# Interface substitutions in a minibinder against a mycobacterial pyridoxamine 5'-phosphate oxidase domain protein

Target sequence: MFQAIHASHNGCLYKVELQGTGDIADLVREHRLETVTTRAGDVFWFTPATHSSHTQLNRRATELLITTTGFTAQQVPLLRGNVVITGIDAHGNPAGLSDPQLRRLANVEPNARELWVLSRRYIRDDRAQRRAARATQVTHMDAITRPWT

Starting minibinder, 92 residues: MSIEELFEEMEKLFYKLLDNDDNDEENDRLMNIFFIIVKYILKNPDDEELIKLAKKHKKVFKKFAKIFKQAGSERGKEAYRIVKDVLKIIKD

Computed backbone of the complex, before any changes:
Amino acid sequence: MFQAIHASHNGCLYKVELQGTGDIADLVREHRLETVTTRAGDVFWFTPATHSSHTQLNRRATELLITTTGFTAQQVPLLRGNVVITGIDAHGNPAGLSDPQLRRLANVEPNARELWVLSRRYIRDDRAQRRAARATQVTHMDAITRPWT
Amino acid sequence: MSIEELFEEMEKLFYKLLDNDDNDEENDRLMNIFFIIVKYILKNPDDEELIKLAKKHKKVFKKFAKIFKQAGSERGKEAYRIVKDVLKIIKD
Repeated sequence: MFQAIHASHNGCLYKVELQGTGDIADLVREHRLETVTTRAGDVFWFTPATHSSHTQLNRRATELLITTTGFTAQQVPLLRGNVVITGIDAHGNPAGLSDPQLRRLANVEPNARELWVLSRRYIRDDRAQRRAARATQVTHMDAITRPWT
Repeated sequence: MSIEELFEEMEKLFYKLLDNDDNDEENDRLMNIFFIIVKYILKNPDDEELIKLAKKHKKVFKKFAKIFKQAGSERGKEAYRIVKDVLKIIKD
């Protein structure tokens, strides 16, 4: 059992106890996992899947990522869906977060400039997502309304 | 720079940066000016000339609130609350 953070797509952080990679996949709700590892040894687990709720922007996880890496607010990847954060052991395997790591991750926040830039990116992303959804809807409607030949 | 010039610069930078390529220096400048103005309003809620000037820029403050509301972190919620307090002071 090791300590980790579950950054839910609902915007909340939960401290969780995991037994292994299978539990990470269960929380992310997908077996296809990608990672970003910080210089401090924090590992962010997420899925590249695009179906269902996996496209939902995870603002809190994205804000954690910027505070633990060298990304600028303009460049940080926008994380989506459920995100799990673990430590890493000497062999490169997922491991528990120490109590200092947990406290740091729970309390570190972007500065006001970073939040201003990120929040504008969130609005632009939401507009882009709605535009893409409308384009898909129109294409689908065209396909099902085409005259029978 | 006069308080009037600060308000005009804030609005100019706000709209320049809203949907355009970001510039770190300009974003820093906007945030510095924004918080100077906000602090001045909150410390001087009975200054009739200041409040009259701030009302001319009411729409910009409403947009700041909308944007900071999108943040996921507590610092963003605090910025949102601060702008809402300004809006209460300058409300008709």

The target is a pyridoxamine 5'-phosphate oxidase putative domain-containing protein from Mycobacteriaceae. The site comprises a target helix spanning Ala112 to Arg124, the preceding loop from Glu109 to Asn111, and a neighbouring helical patch of Arg59, Arg60 and Glu63. The binder approaches it with four helices and their connecting loops.

All structures and binding effects described here are computational predictions, not measurements. Each candidate carries substitutions in the binder and is compared with the working design, the highest-ranked sequence up to that point.

## 1. Met31Ser and Phe68Tyr

In the starting design, Met31 on helix 2 lies against target Arg113 and Trp116, and Phe68 on helix 3 meets the same tryptophan. Together, Met31Ser and Phe68Tyr are predicted to be strongly deleterious.

No reliable bound arrangement emerges. Serine removes most of a nonpolar side chain and tyrosine adds a hydroxyl, so either could spoil the hydrophobic surroundings of the target's indole ring.

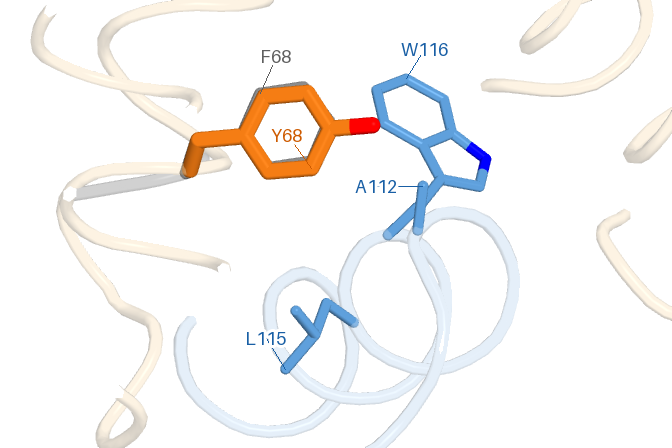
Phe68Tyr near target Ala112, Leu115 and Trp116, with the old side chain in gray, the new one in orange and target residues in blue. Only one of the repeated predictions is pictured each time, with dashes for its possible hydrogen bonds; the text counts only contacts that most of the models share.

## 2. Asn27Asp and Met31Leu

Asn27 on helix 2 hydrogen-bonds to target Trp116 and Arg120 and touches Arg113 and Val117, while binder Met31 covers target Arg113 and Trp116. The candidate combining Asn27Asp with Met31Leu ranks lower than the starting design.

Asp27 keeps the bond to the tryptophan and forms a salt bridge with target Arg120, and Leu31 retains both of methionine's partners. On helix 3, however, Ile67, Phe68 and Gln70 lose their packing against target Arg120, Trp116 and Ser119, respectively. That looser fit may outweigh the new charge pair.

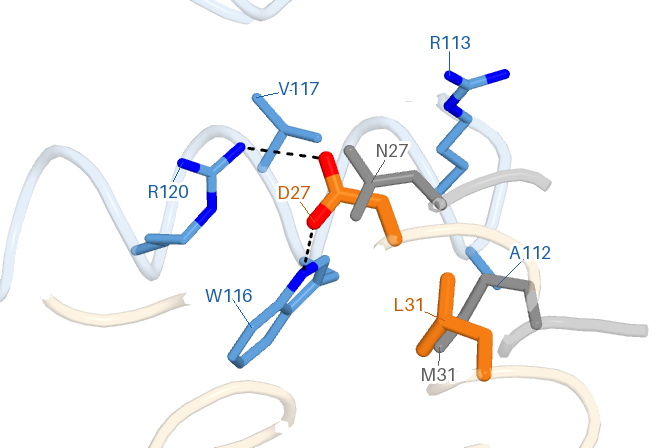
Asn27Asp and Met31Leu beside target Arg113, Trp116, Val117 and Arg120.

## 3. Ala79Leu

Ala79Leu enlarges a helix 4 residue that has no persistent contact with the target. The substitution is predicted to be beneficial and enters the working design.

Leu79 reaches target Ala112. The small alanine on the target leaves room for a larger partner, and leucine probably fills that space with nonpolar surface while leaving the existing contacts intact.

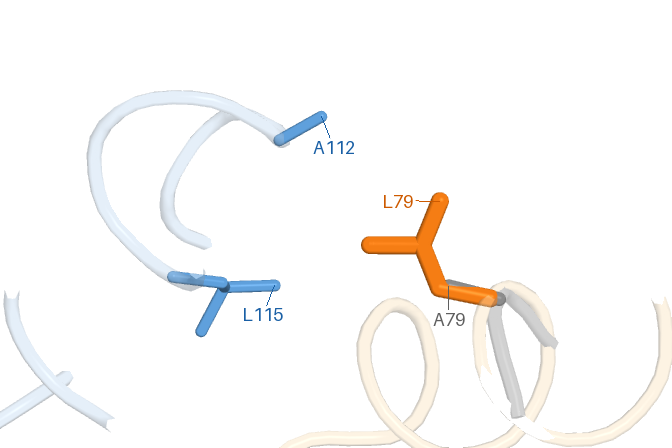
Ala79Leu with target Ala112 and Leu115.

## 4. Asp28Ser

Asp28 on helix 2 rests against target Arg113 and forms a salt bridge with it. Asp28Ser ranks lower, so the working design keeps aspartate.

Ser28 only grazes the arginine in this candidate. The likely cost is the loss of a charge pair on an arginine-rich surface, with no other interaction formed here to replace it.

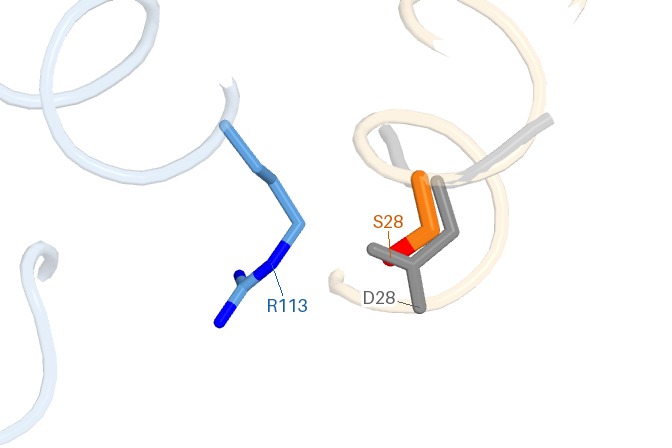
Asp28Ser opposite target Arg113.

## 5. Phe64Leu and Ala71Ser

Phe64 on helix 3 contacts target Trp116, and Ala71, in the following loop, sits at the edge of contact with target Arg59, Glu63, Leu115, Ser119 and Tyr122. Phe64Leu with Ala71Ser is predicted to be highly damaging.

Leu64 still touches the tryptophan and Ser71 gains a hydrogen bond to target Glu63, so the contacts alone do not explain the drop. Loss of an aromatic ring and partial burial of a hydroxyl are both possible causes.

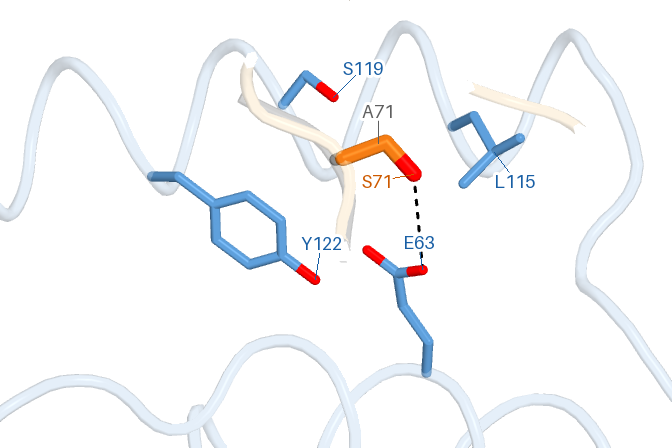
Ala71Ser among target Glu63, Leu115, Ser119 and Tyr122.

## 6. Ser73Tyr

Ser73, in the loop before helix 4, hydrogen-bonds to target Glu63 through both backbone and side chain and also touches target Glu109. With Ser73Tyr, the candidate ranks far lower.

The binder can no longer be placed on the target with confidence. Serine holds its hydroxyl close to the backbone, allowing both to engage one carboxylate. Tyrosine's hydroxyl sits beyond a bulky ring, which probably breaks this geometry and crowds the loop.

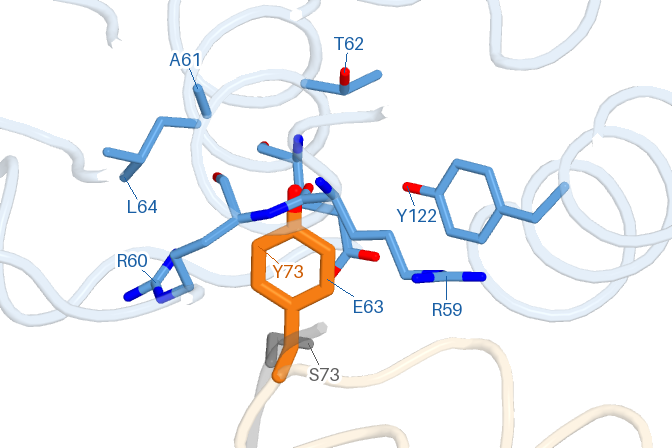
Ser73Tyr laid onto the working design's pose, with target residues including Arg59, Arg60, Glu63 and Tyr122.

## 7. Gly72Ala and Glu74Lys

Loop residue Gly72 makes a backbone hydrogen bond to target Glu63, and Glu74 at the start of helix 4 lightly brushes target Glu109. Gly72Ala and Glu74Lys are jointly predicted to be advantageous, and both are carried forward.

Ala72 preserves the backbone bond and adds packing against target Arg59 and Arg60. Lys74 remains marginal to the interface, and binder Asp24 loses its salt bridge to target Arg113. The gain could come from the added methyl group, from relieving charge repulsion near target Glu109, or from both.

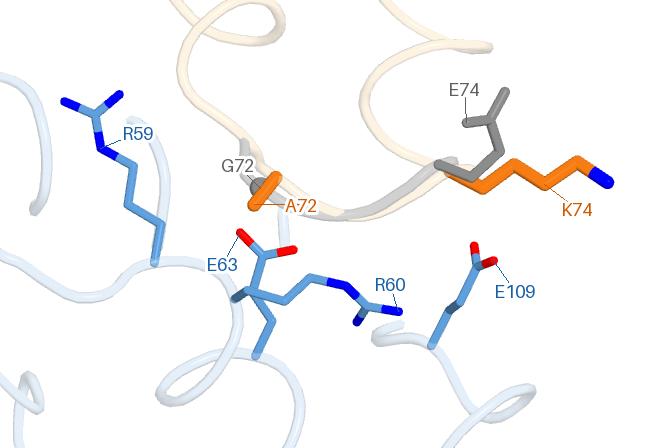
Gly72Ala and Glu74Lys with target Arg59, Arg60, Glu63 and Glu109.

## 8. Arg75Asn

Arg75 on helix 4 hydrogen-bonds to target Glu109 and Pro110 and lies along Glu109, Asn111 and Leu115. Arg75Asn is predicted to be neutral, and the working design is unchanged.

Asn75 still bonds to target Glu109 through its own backbone and to the backbone of Pro110, but no longer reaches Asn111 or Leu115. Binder Lys74 gains packing and a backbone bond with target Glu109, while binder Gln70 loses contact with target Ser119. These changes plausibly offset one another, suggesting that a positive charge at position 75 is dispensable in this setting.

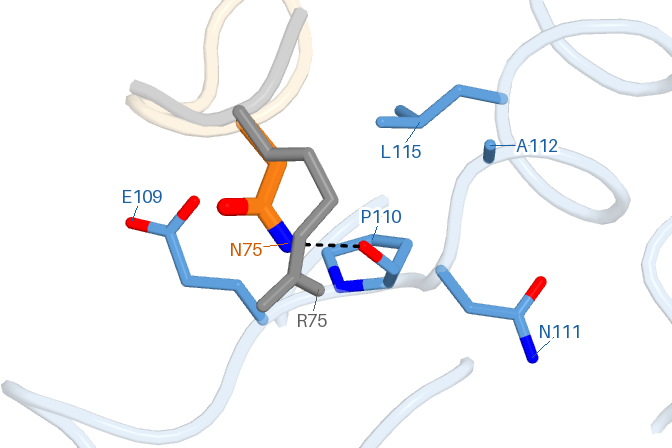
Arg75Asn alongside target Glu109, Pro110, Asn111 and Leu115.

## 9. Phe68His

Phe68His exchanges a helix 3 ring that contacts target Trp116 for a smaller, more polar one. The predicted effect is severely deleterious.

The complex has no dependable structure. Both candidates that place a polar ring at position 68 fall far behind, and this one isolates the position. Aromatic character alone therefore seems insufficient beside the tryptophan, where a fully nonpolar ring appears to fit better.

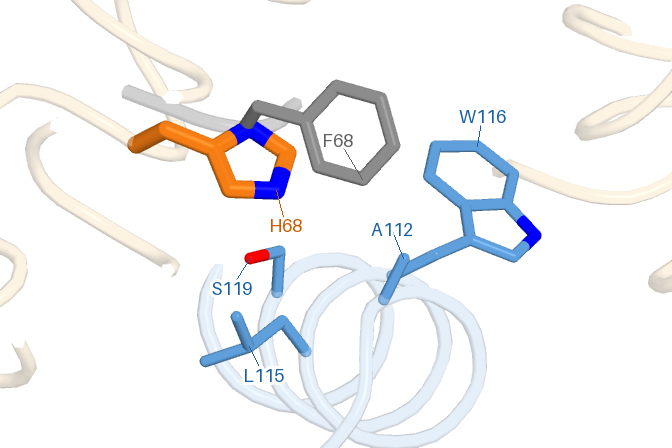
Phe68His near target Ala112, Leu115, Trp116 and Ser119.

## 10. Lys66Glu

Lys66 on helix 3 makes only glancing contact with target Ile123. The charge reversal Lys66Glu is predicted to be tolerated, ranking about level with the working design, and is not adopted.

Glu66 has no sustained contact with the target. The position probably faces mostly solvent, where either charge is acceptable.

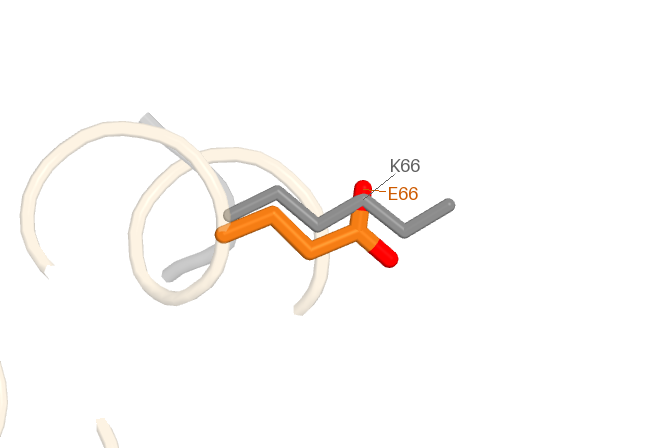
Lys66Glu, with no target residue near enough to be drawn.

## 11. Asn27Tyr and Ala72Tyr

In the working design, Asn27 touches target Arg113 and Trp116 and hydrogen-bonds to Trp116 and Arg120. Binder Ala72 sits against target Arg59 and Arg60, with its backbone bonded to Glu63. Introducing Asn27Tyr and Ala72Tyr gives a much lower rank.

The binding geometry is too uncertain to assign contacts. Each substitution puts a large ring where a compact residue lies close to the target, so crowding is a reasonable explanation, though it cannot be traced to one site.

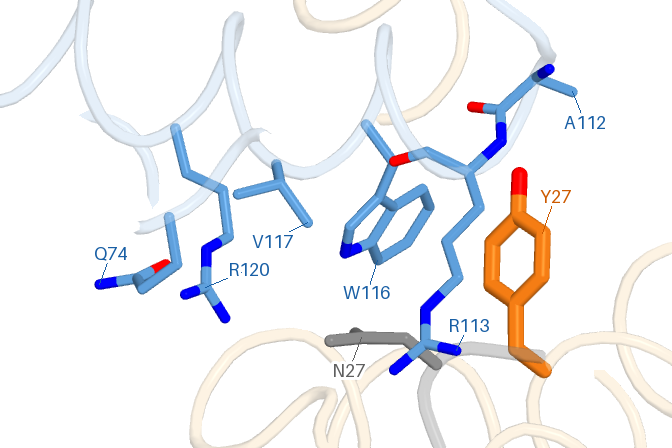
Asn27Tyr with target residues including Arg113, Trp116, Val117 and Arg120.

## 12. Ile67Trp

Ile67 on helix 3 nestles among target Trp116, Ser119, Arg120 and Ile123, and its backbone hydrogen-bonds to Ser119. Ile67Trp is predicted to be very damaging.

Trp67 keeps the backbone bond and most partners, but both it and binder Gln70 cease to pack against target Ser119. Binder Asp22 loses contact with target Gln74 and its salt bridge to Arg120, while binder Asp21 gains salt bridges to target Arg120 and Arg124. The indole may be too large for the helices to seat closely, a defect that the new charge pairs apparently do not repair.

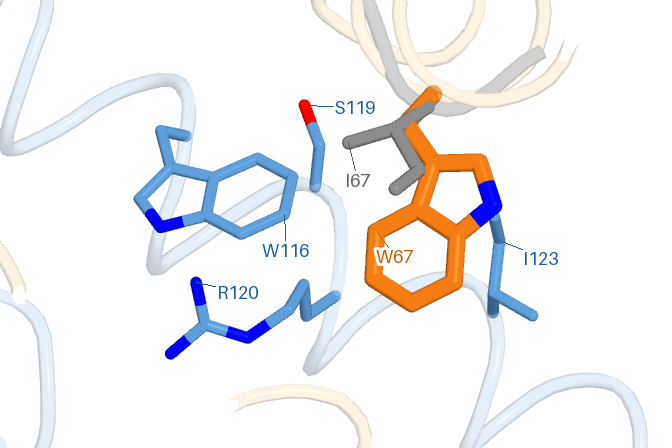
Ile67Trp among target Trp116, Ser119, Arg120 and Ile123.

## 13. Leu17Ala and Asp28Ser

Leu17 on helix 1 engages target Arg120 through a backbone hydrogen bond, and binder Asp28 contacts target Arg113 in a salt bridge. The candidate with Leu17Ala and Asp28Ser ranks higher and becomes the working design.

Ala17 retains the backbone bond and now touches target Trp116, while Ser28 hydrogen-bonds to target Arg113. Binder Asn20 gains a hydrogen bond to target Arg124, and binder Asp22 loses contact with target Gln74.

Asp28Ser alone ranks lower in candidate 4, so its effect may depend on its surroundings. The smaller residue at position 17 could let the binder settle closer and bring serine within bonding distance. However, Leu17Ala is not tested alone, and positions 72 and 74 also differ between the two candidates.

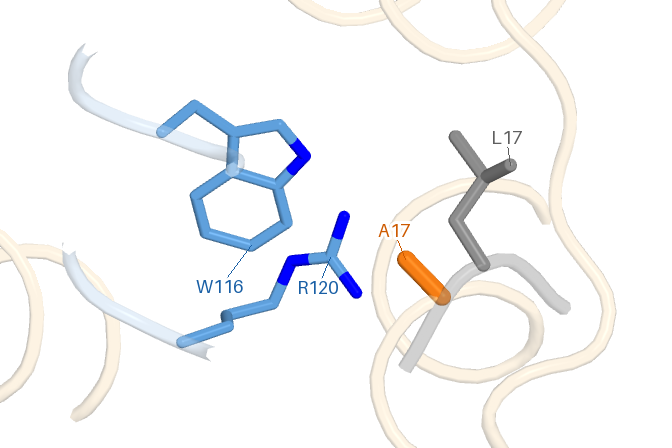
Leu17Ala beside target Trp116 and Arg120.

## 14. Asn20Glu and Arg75Asn

Asn20, in the loop after helix 1, touches and hydrogen-bonds to target Arg124. At the other end of the site, binder Arg75 engages the target's Glu109 to Asn111 loop and Leu115. Asn20Glu combined with Arg75Asn is predicted to be strongly deleterious.

No trustworthy complex is obtained. The neutral result for Arg75Asn in candidate 8 casts suspicion on Glu20, which may fit poorly despite a charge complementary to arginine. The working design has since changed, however, and disturbing both ends of the interface at once could also be responsible.

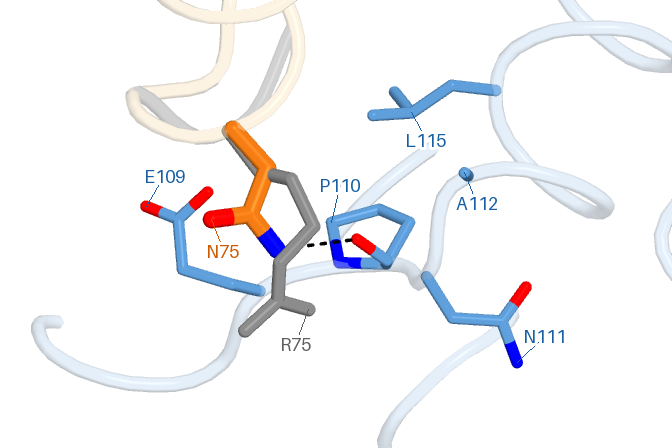
Arg75Asn with target Glu109, Pro110, Asn111, Ala112 and Leu115.

## 15. Ile37Val and Phe61Tyr

Neither Ile37 on helix 2 nor Phe61 on helix 3 makes lasting contact with the target. The candidate carrying Ile37Val and Phe61Tyr ranks far lower.

The new residues also stay off the interface, yet binder Asn20 loses its hydrogen bond to target Arg124 and binder Asn27 loses contact with target Arg113. The effect is presumably indirect: a cavity or an added hydroxyl within the binder could shift the helices that present these residues.

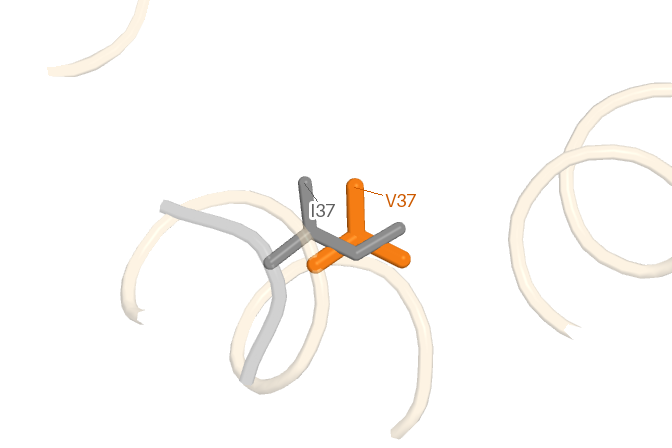
Ile37Val, with no target residue close enough to appear.

## 16. Ile67Met and Ala71Gln

Ile67 contacts target Trp116, Ser119, Arg120 and Ile123, while binder Ala71 skims target Glu63, Leu115, Ser119 and Tyr122. Ile67Met and Ala71Gln together are predicted to be highly damaging.

The binder's placement is unreliable, leaving no new contacts to interpret. Methionine is more flexible than the branched isoleucine, and glutamine needs much more room than alanine. Taken with candidates 5 and 12, the result suggests a closely fitted region, although the two substitutions cannot be separated.

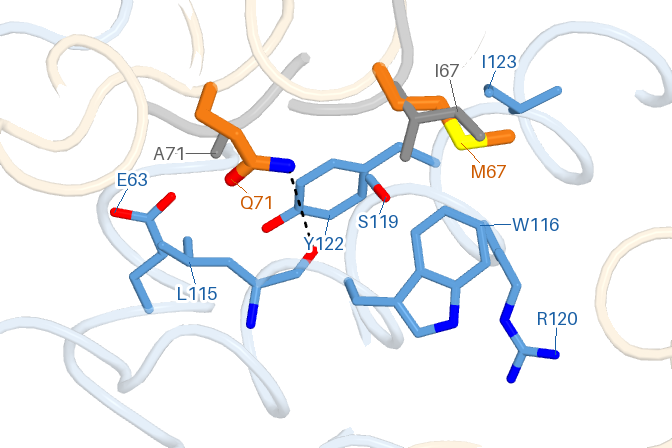
Ile67Met and Ala71Gln with target residues including Glu63, Trp116, Ser119, Tyr122 and Ile123.

## Final design and interface requirements

The best design overall is candidate 13, which carries Leu17Ala, Asp28Ser, Gly72Ala, Glu74Lys and Ala79Leu. It ranks far higher than the starting design, and its interface is predicted with confidence.

Final sequence: MSIEELFEEMEKLFYKALDNDDNDEENSRLMNIFFIIVKYILKNPDDEELIKLAKKHKKVFKKFAKIFKQAASKRGKELYRIVKDVLKIIKD

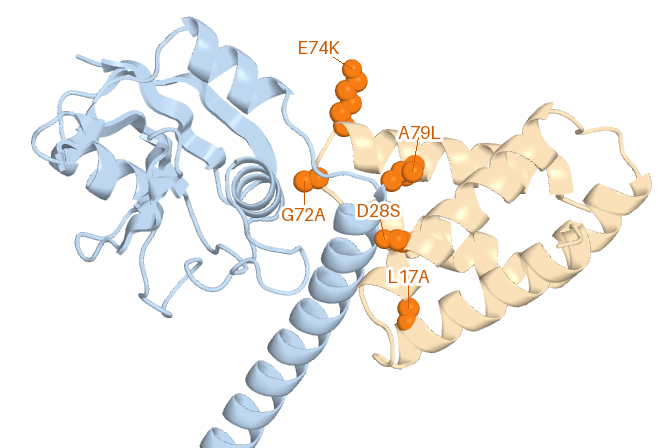
The whole final complex, with the target in pale blue, the binder in pale orange and side chains that differ from the start as orange spheres.

The predictions favor a nonpolar pocket around target Trp116, formed by binder Phe14, Ala17, Leu30, Met31, Phe64, Ile67 and Phe68, with Asn27 supplying a hydrogen bond. Single substitutions support phenylalanine over histidine at position 68 and isoleucine over tryptophan at 67. They also support leucine at 79, which extends the hydrophobic surface over target Ala112 and Leu115.

Around this centre, the predictions favor compact residues and well-placed polar groups. The binder's Ala71, Ala72 and Ser73 loop fits against the patch around target Glu63, and binder Gln70 bonds to target Arg59. Binder Ser28, Asp22 and Asn20 meet target Arg113, Arg120 and Arg124, respectively, while position 75 supplies hydrogen bonds to target Glu109 and Pro110. Peripheral position 66 accepts either charge.

The modelled results argue against added polarity in the tryptophan pocket, large side chains at positions 71 to 73, and changes that may disturb the binder's own packing. Although the site is rich in arginine, additional salt bridges do not appear to make up for a poorer fit.